# Substitutions in a minibinder against DNA-deoxyinosine glycosylase

The target was DNA-deoxyinosine glycosylase from Erysipelotrichaceae.

Target sequence: MVHKQEKVTHPFPPLCDSESRVLILGSFPSAVSREQGFYYANRTNRFWPVLSEVFEEEITDRAEFCHRHHLALWDVIASCTISGSSDASIHDAVPNPIADLVKDLPVKKIFTTGKLAYRLYERYIDCGIEVIGLPSTSSANARMSLEDLVSEYRKIRIYAEQKN

Starting binder sequence: SEAEELMERLLEAMRRALRENRSRLWYALYLMKRNLKAILSAGEDYFTDEDFAYVAEEVKGSPGAGREVRRAFEEFRRILERHRRRRRRR

Folding the sequences together gives this model.
């Protein structure tokens, strides 16, 4: 089989505001998220159900929910080349300007979603804020139940509710 | 220089956009600043038609205090066009 190589670019801005305390980063948005223009848009992704359980509320407007709870969303990678459909095929990566973004926001903790995002963060980003790696919420991470993910993601709420 | 002065104005406008919870505008300003830095540091330009469409839409939708942003966009366009003409000579 011949593998197509495709240059892809992150097609939407970070979700954030002047009160963001926590930044949550994936590696690069999925094809579904790029098509729909919003974070974790694939219906099988457990990100939003997990946050709903962590914050103990139903999410009806995802952007409003993030603003209200002081959560910012982006991804580590701004552009890259992908071969086929595998995230393991990422190369020629250009990172997003995470340091520039957080410099003027009250972000005190950064979380990555999945091991690839964590490794890419460590390779490309140095902004002086501690990063904590969280497990992937993708349905491909079949080893972890919703309850397992909620247990790990509870850390987000701790930092989101801290005032300094 | 003209380009360096625009970089500073773009940075200040980016800070304002964040303070006003306008992350889409922040990103439009960032795209201009990024390409301007590429021109200044390496003589490179990678501002695509898609970048232009995004920035133009966000600048057009910025009522009120958006005059500074519109002026910055027009100045960016002039610098970009001048740079592209110099590259096309011969």
């Amino acid at each position: 089989m011949v593998h197509k190589q495709e240059k892809v670019t992150h097609p939407f801005p970070p979700l954030c505001d002047s009160e963001s305390r926590v930044l949550i980063l994936g590696s690069f948005p999925s094809a579904v998220s790029r098509e729909q223009g919003f974070y974790y848009a694939n219906r099988t992704n457990r990100f939003w159900p997990v946050l709903s359980e962590v914050f103990e509320e139903e999410i009806t407007d995802r952007a409003e929910f993030c603003h209200r709870h002081h959560l910012a969303l982006w991804d580590v990678i701004a552009s890259c080349t992908i071969s086929g459909s595998s995230d393991a095929s990422i190369h020629d990566a250009v990172p997003n300007p995470i340091a520039d973004l957080v410099k003027d926001l009250p972000v005190k903790k950064i979380f990555t979603t999945g091991k690839l995002a964590y490794r890419l963060y460590e390779r490309y980003i140095d902004c002086g804020i501690e990063v904590i790696g969280l497990p992937s919420t993708s349905s491909a991470n079949a080893r972890m139940s919703l309850e397992d993910l909620v247990s790990e993601y509870r850390k987000i709420r701790i930092y989101a509710e801290q005032k300094n | 220089s003209e380009a360096e002065e625009l970089m500073e104005r773009l940075l200040e406008a980016m800070r304002r956009a964040l303070r006003e919870n306008r992350s889409r505008l922040w990103y439009a300003l960032y795209l201009m600043k990024r390409n301007l830095k590429a021109i200044l540091s390496a003589g490179e330009d990678y501002f695509t038609d898609e970048d232009f469409a995004y920035v133009a839409e966000e600048v057009k939708g910025s009522p009120g205090a958006g005059r500074e942003v519109r002026r910055a966009f027009e100045e960016f366009r002039r610098i970009l066009e001048r740079h592209r003409r110099r590259r096309r000579r011969r």

All structures and binding outcomes described here came from computation, and none was measured.

## Round 1: L18F and R24K

In the starting template, binder L18 lay against target L101 and L105, while binder R24 grazed target P13. With L18F and R24K, the design ranked far lower and could not be placed reliably on the target. Phenylalanine may have been too bulky beside the target leucines, although neither substitution was tested alone.

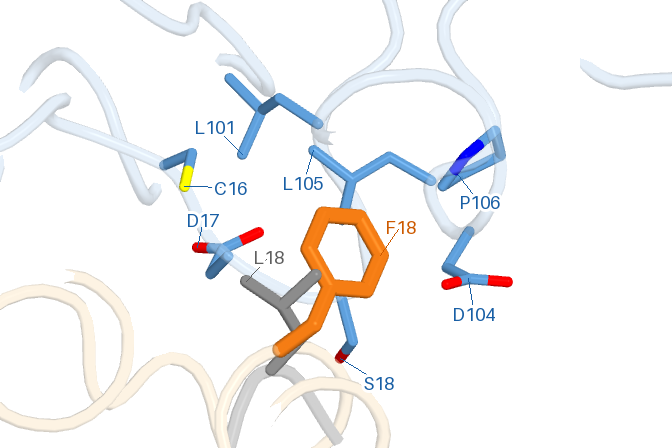
L18F overlaid on the template's pose near target C16, D17, S18, L101, D104, L105 and P106, with the old side chain gray, the new one orange and target residues blue. In every panel, a dashed line is a polar contact in that particular model; a bond that most other predictions lack is treated as absent in the text.

## Round 2: L11E and S23P

Binder L11 had no stable target contact, and S23, in helix 2, hydrogen-bonded to the backbone of target P14. Predicted binding improved with L11E and S23P, and this variant became the template. E11 made no stable contact either, but P23 traded the hydrogen bond for packing against target C16, and binder L18 reached target D104. Proline may have stiffened the start of its helix while adding nonpolar contact, though its contribution was not isolated.

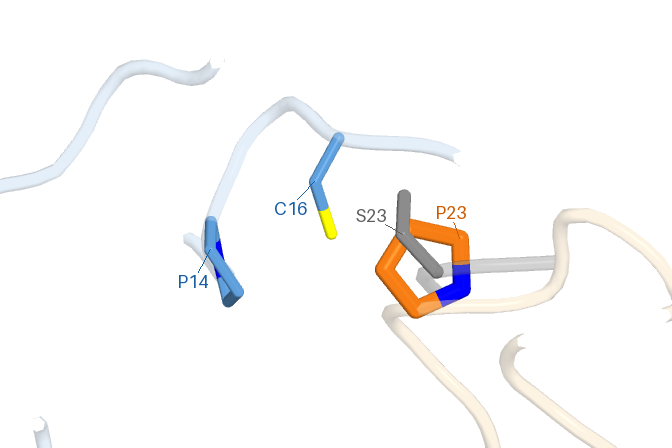
S23P beside target P14 and C16.

## Round 3: R15Y and Y30N

R15Y replaced an arginine resting on target D104, and Y30N replaced a ring lying on target P97. The pair was predicted to be harmful and was dropped. No dependable binding geometry emerged. Losing either the positive charge near aspartate or the aromatic face against proline could have been responsible.

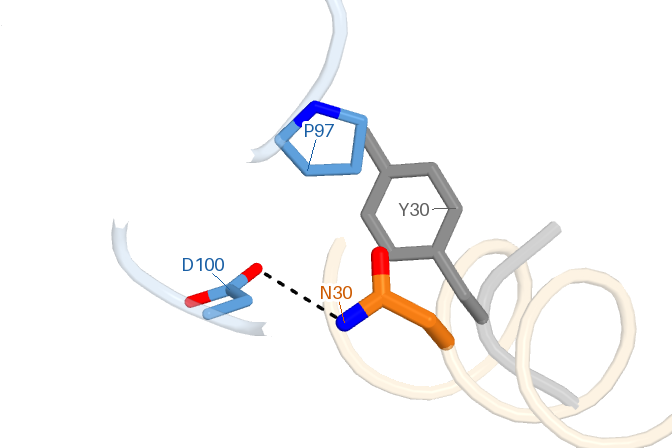
Y30N with target P97 and D100.

## Round 4: R15K and R19A

In binder helix 1, R15 contacted target D104 and R19 only brushed target S18. Together, R15K and R19A ranked higher and were carried forward. Both new residues kept those contacts, while binder E11 gained a salt bridge to target K103 and binder L18 lost contact with target D104. Removing the arginines may have let the helix settle where the salt bridge could form.

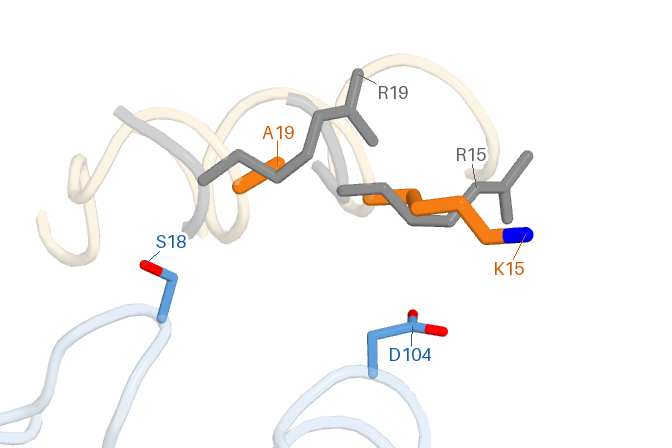
R15K and R19A near target S18 and D104.

## Round 5: N21S

Binder loop residue N21 leaned on target D17 and hydrogen-bonded to target S18, including its backbone. N21S was expected to enhance affinity and joined the template. Serine made the same contacts, so these did not explain the gain. Its shorter side chain may have formed the bonds with less strain.

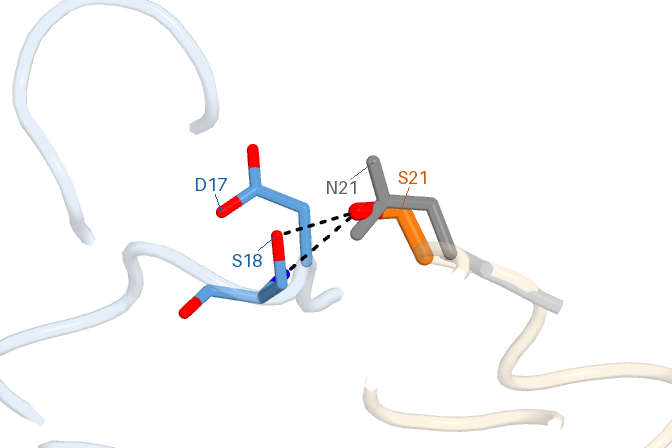
N21S next to target D17 and S18.

## Round 6: K15E and S21A

K15E reversed a charge that touched target D104, while S21A removed the hydroxyl from the serine engaging target D17 and S18. Predicted binding was sharply reduced, and the template stayed as it was. The variant had no credible placement. Repulsion from the aspartate and lost hydrogen bonding were both plausible causes.

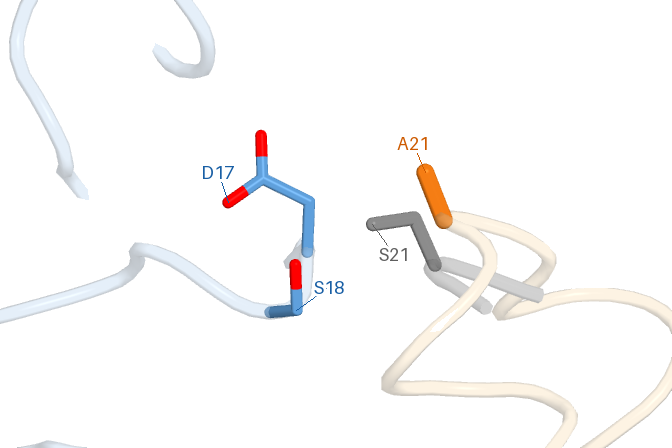
S21A with target D17 and S18.

## Round 7: P23M and A42L

Binder P23 sat against target C16, whereas A42 had no lasting target contact. The variant carrying P23M and A42L ranked lower and was set aside. M23 touched target P14 and C16, and L42 stayed unengaged. However, binder L18 lost target L101, binder S21 lost its hydrogen bonds to target S18, and binder K33 approached the like-charged target K103. The longer methionine may have shifted the binder away from useful interactions.

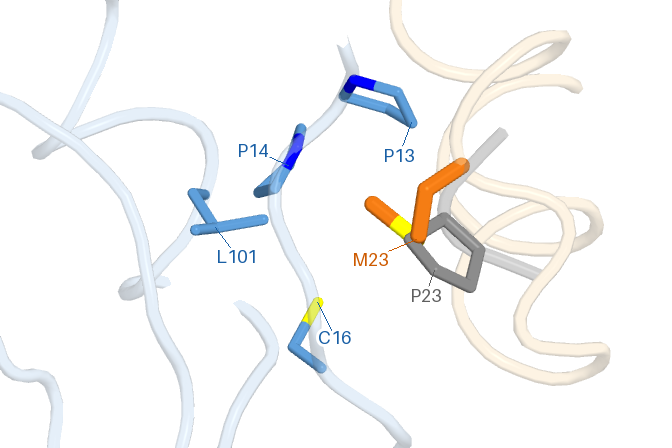
P23M among target P13, P14, C16 and L101.

## Round 8: A19L

Binder A19 made only glancing contact with target S18. A19L was predicted to destabilize the complex, so alanine stayed. Leucine touched that serine just as lightly, leaving no explanation in the contacts. A larger hydrophobic group may have had nowhere to bury itself at this polar edge.

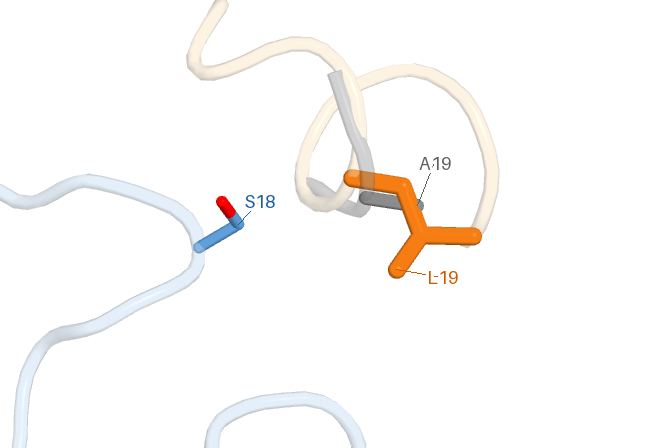
A19L near target S18.

## Round 9: Y54F

Y54, in binder helix 3, skimmed target P13. Removing its hydroxyl through Y54F was predicted to be helpful, and the substitution entered the template. F54 packed against target P11 and P13, and binder Y27 gained target F12 and P14, although binder K15 lost target D104. A fully nonpolar ring probably fitted more closely against this proline-rich loop.

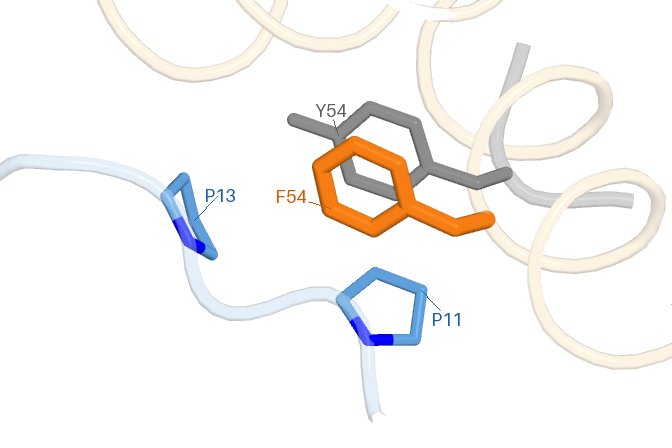
Y54F beside target P11 and P13.

## Round 10: F54S

F54S put a small polar residue in place of the ring covering target P11 and P13. It ranked lower and was not kept. Serine made no stable target contact, binder Y27 lost target P11 and F12, and binder W26 lost target P97, though binder K15 regained target D104. The ring thus appeared to support its neighbors' packing as well as its own.

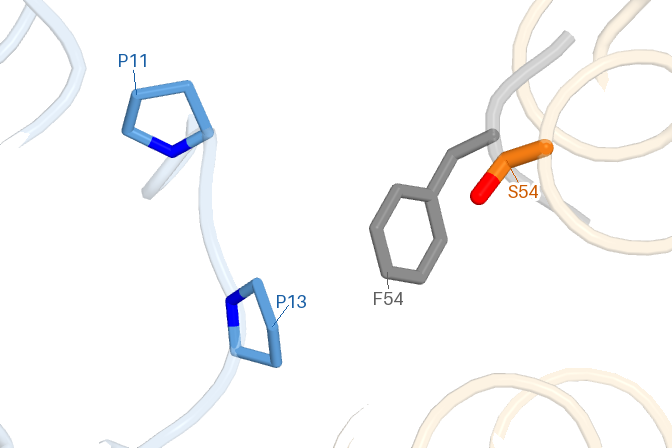
F54S with target P11 and P13.

## Round 11: S21R

Binder S21 touched target D17 and hydrogen-bonded to target S18. S21R was expected to reduce affinity, and serine was retained. Arginine formed salt bridges with target D17 and E64 and touched target H67, while binder K15, L18 and W26 gained contacts with target D104. But the serine's hydrogen bonds vanished, binder P23 left target C16, and binder W26 left target P14 and W74. The new polar interactions apparently could not repay those losses.

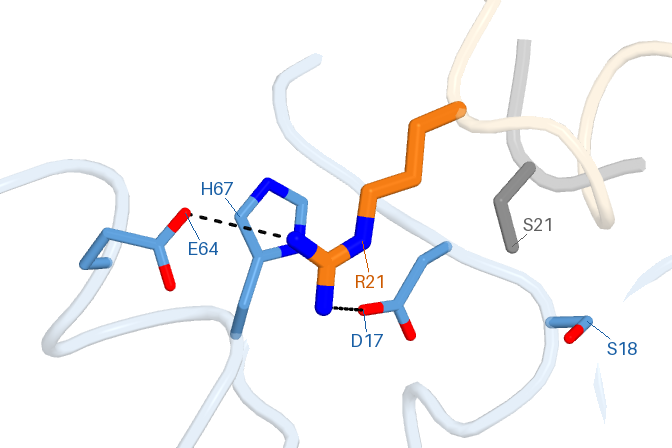
S21R among target D17, S18, E64 and H67.

## Round 12: S21T and Y30L

S21T added a methyl group to the serine facing target D17 and S18, and Y30L replaced the ring on target P97. This pair ranked far below the template and was discarded. The binder's position became uncertain. Threonine's branch may have crowded the loop, or leucine may have matched the proline less well than a flat ring.

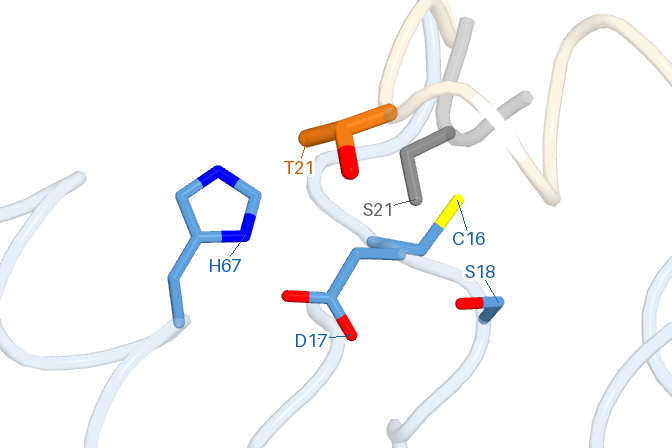
S21T near target C16, D17, S18 and H67.

## Round 13: E11M and R24W

Binder E11 formed the salt bridge with target K103, and binder R24 rested on target P13. E11M with R24W reduced predicted binding, so neither was adopted. W24 spread across target P11, F12 and P13, and some packing was gained elsewhere. Yet M11 lost the salt bridge, and binder S21 lost its hold on target D17 and S18. These polar contacts probably mattered more than the added packing.

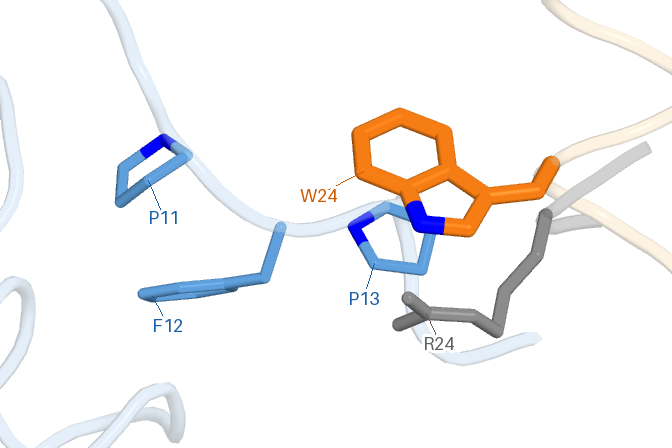
R24W alongside target P11, F12 and P13.

## Round 14: R24I and Y27D

Binder R24 touched target P13, while binder Y27 nestled against target P11, F12, P13, P14 and W74. R24I and Y27D were together predicted to be very harmful and were rejected. No trustworthy bound arrangement was found. Placing a charged aspartate on that hydrophobic surface was the likelier cause, though isoleucine may have contributed.

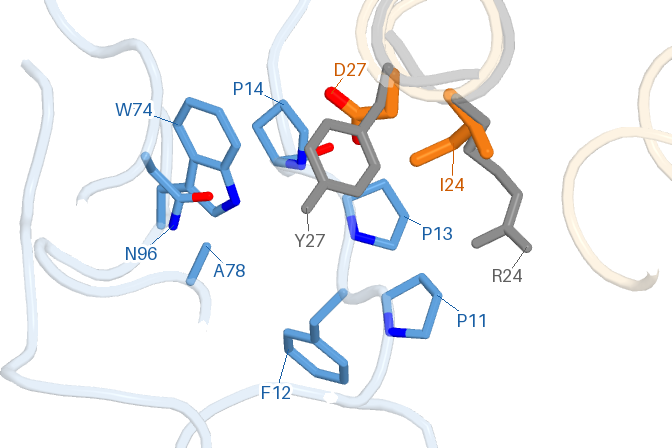
Y27D and R24I overlaid on the template's pose, with target P11, F12, P13, P14, W74, A78 and N96.

## Round 15: K37G

K37, in binder helix 2, had no persistent target contact. Predicted binding was essentially unchanged by K37G, and the template kept lysine. Glycine made no stable contact either, suggesting that this position contributed little to the interface.

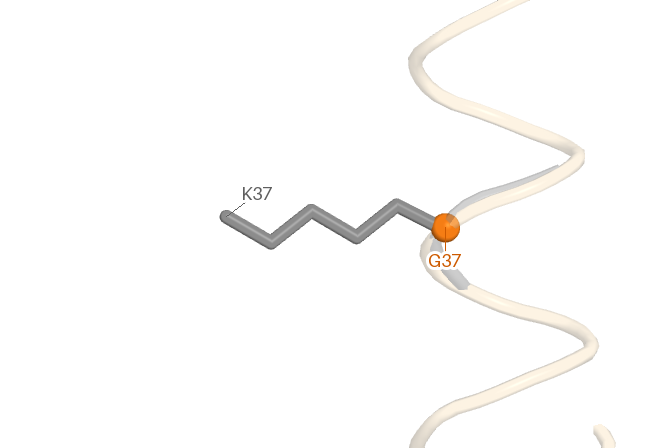
K37G, with no target residue close enough to draw.

## Round 16: W26T and Y30F

Binder W26 spanned target P14, W74, P97, D100 and L101, and binder Y30 also touched target P97. Combining W26T with Y30F was predicted to destabilize the complex greatly, and the template stood. The variant lacked a well-defined binding mode. Threonine was probably too small to fill tryptophan's space, although an effect of Y30F could not be excluded.

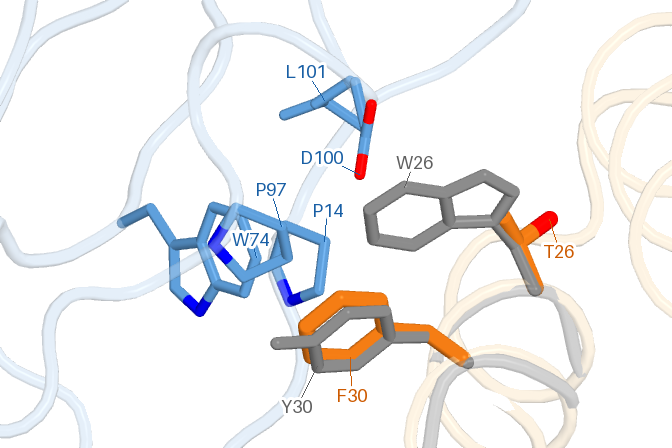
W26T and Y30F overlaid on the template's pose, with target P14, W74, P97, D100 and L101.

## Round 17: Y30F and F54V

Y30F again altered the ring on target P97, while F54V replaced the ring on target P11 and P13. The design ranked far lower and was not carried forward. F30 still touched target P97, but V54 had no stable contact and binder Y27 lost target P11. Valine, like serine, was probably too short to reach the loop. Losing the Y30 hydroxyl may have added a cost that the contacts did not reveal.

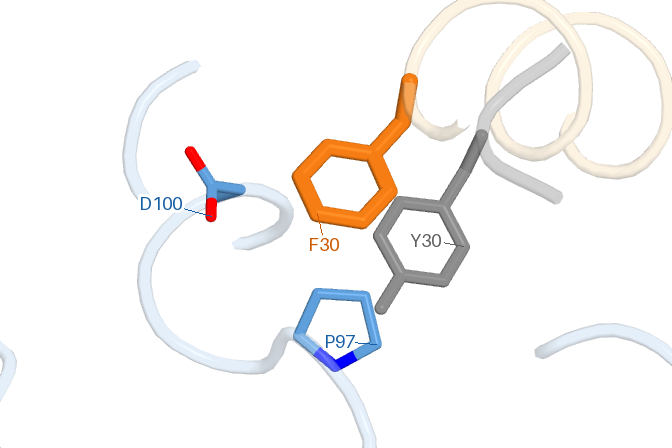
Y30F beside target P97 and D100.

## The final design

The best design came from round 9 and carried L11E, R15K, R19A, N21S, S23P and Y54F. It ranked far higher than the start, and its interface was predicted with confidence.

Final binder sequence: SEAEELMERLEEAMKRALAESRPRLWYALYLMKRNLKAILSAGEDYFTDEDFAFVAEEVKGSPGAGREVRRAFEEFRRILERHRRRRRRR

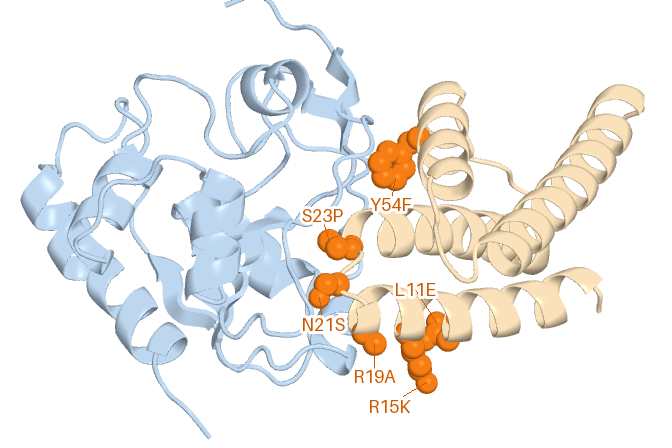
The final complex, with the target pale blue, the binder pale orange and side chains that differ from the start as orange spheres.

## What the predictions favored

The predictions favored aromatic binder residues against the target's proline-rich surface. Binder W26 and Y27 formed the center around target P14 and W74, with binder Y30 on target P97 and binder F54 on target P11 and P13. At position 54, phenylalanine outranked both tyrosine and serine. Further packing came from binder L18 on target L101 and L105, binder P23 on target P14 and C16, binder R24 on target P13, and binder L31 on target P11.

At the polar edges, the preferred binder had a small hydrogen-bonding serine at 21 facing target S18 and a glutamate at 11 paired with target K103. It also had lysine at 15 and alanine at 19, which were adopted together.

The predictions argued against arginine at 21, leucine at 19 and a small side chain at 54. Paired substitutions also cautioned, less conclusively, against removing the rings at 26, 27 or 30, enlarging 18, 23 or 24, and making 15 acidic. Added contacts were not favored when they came at the expense of the central packing or the hydrogen bonds of binder S21.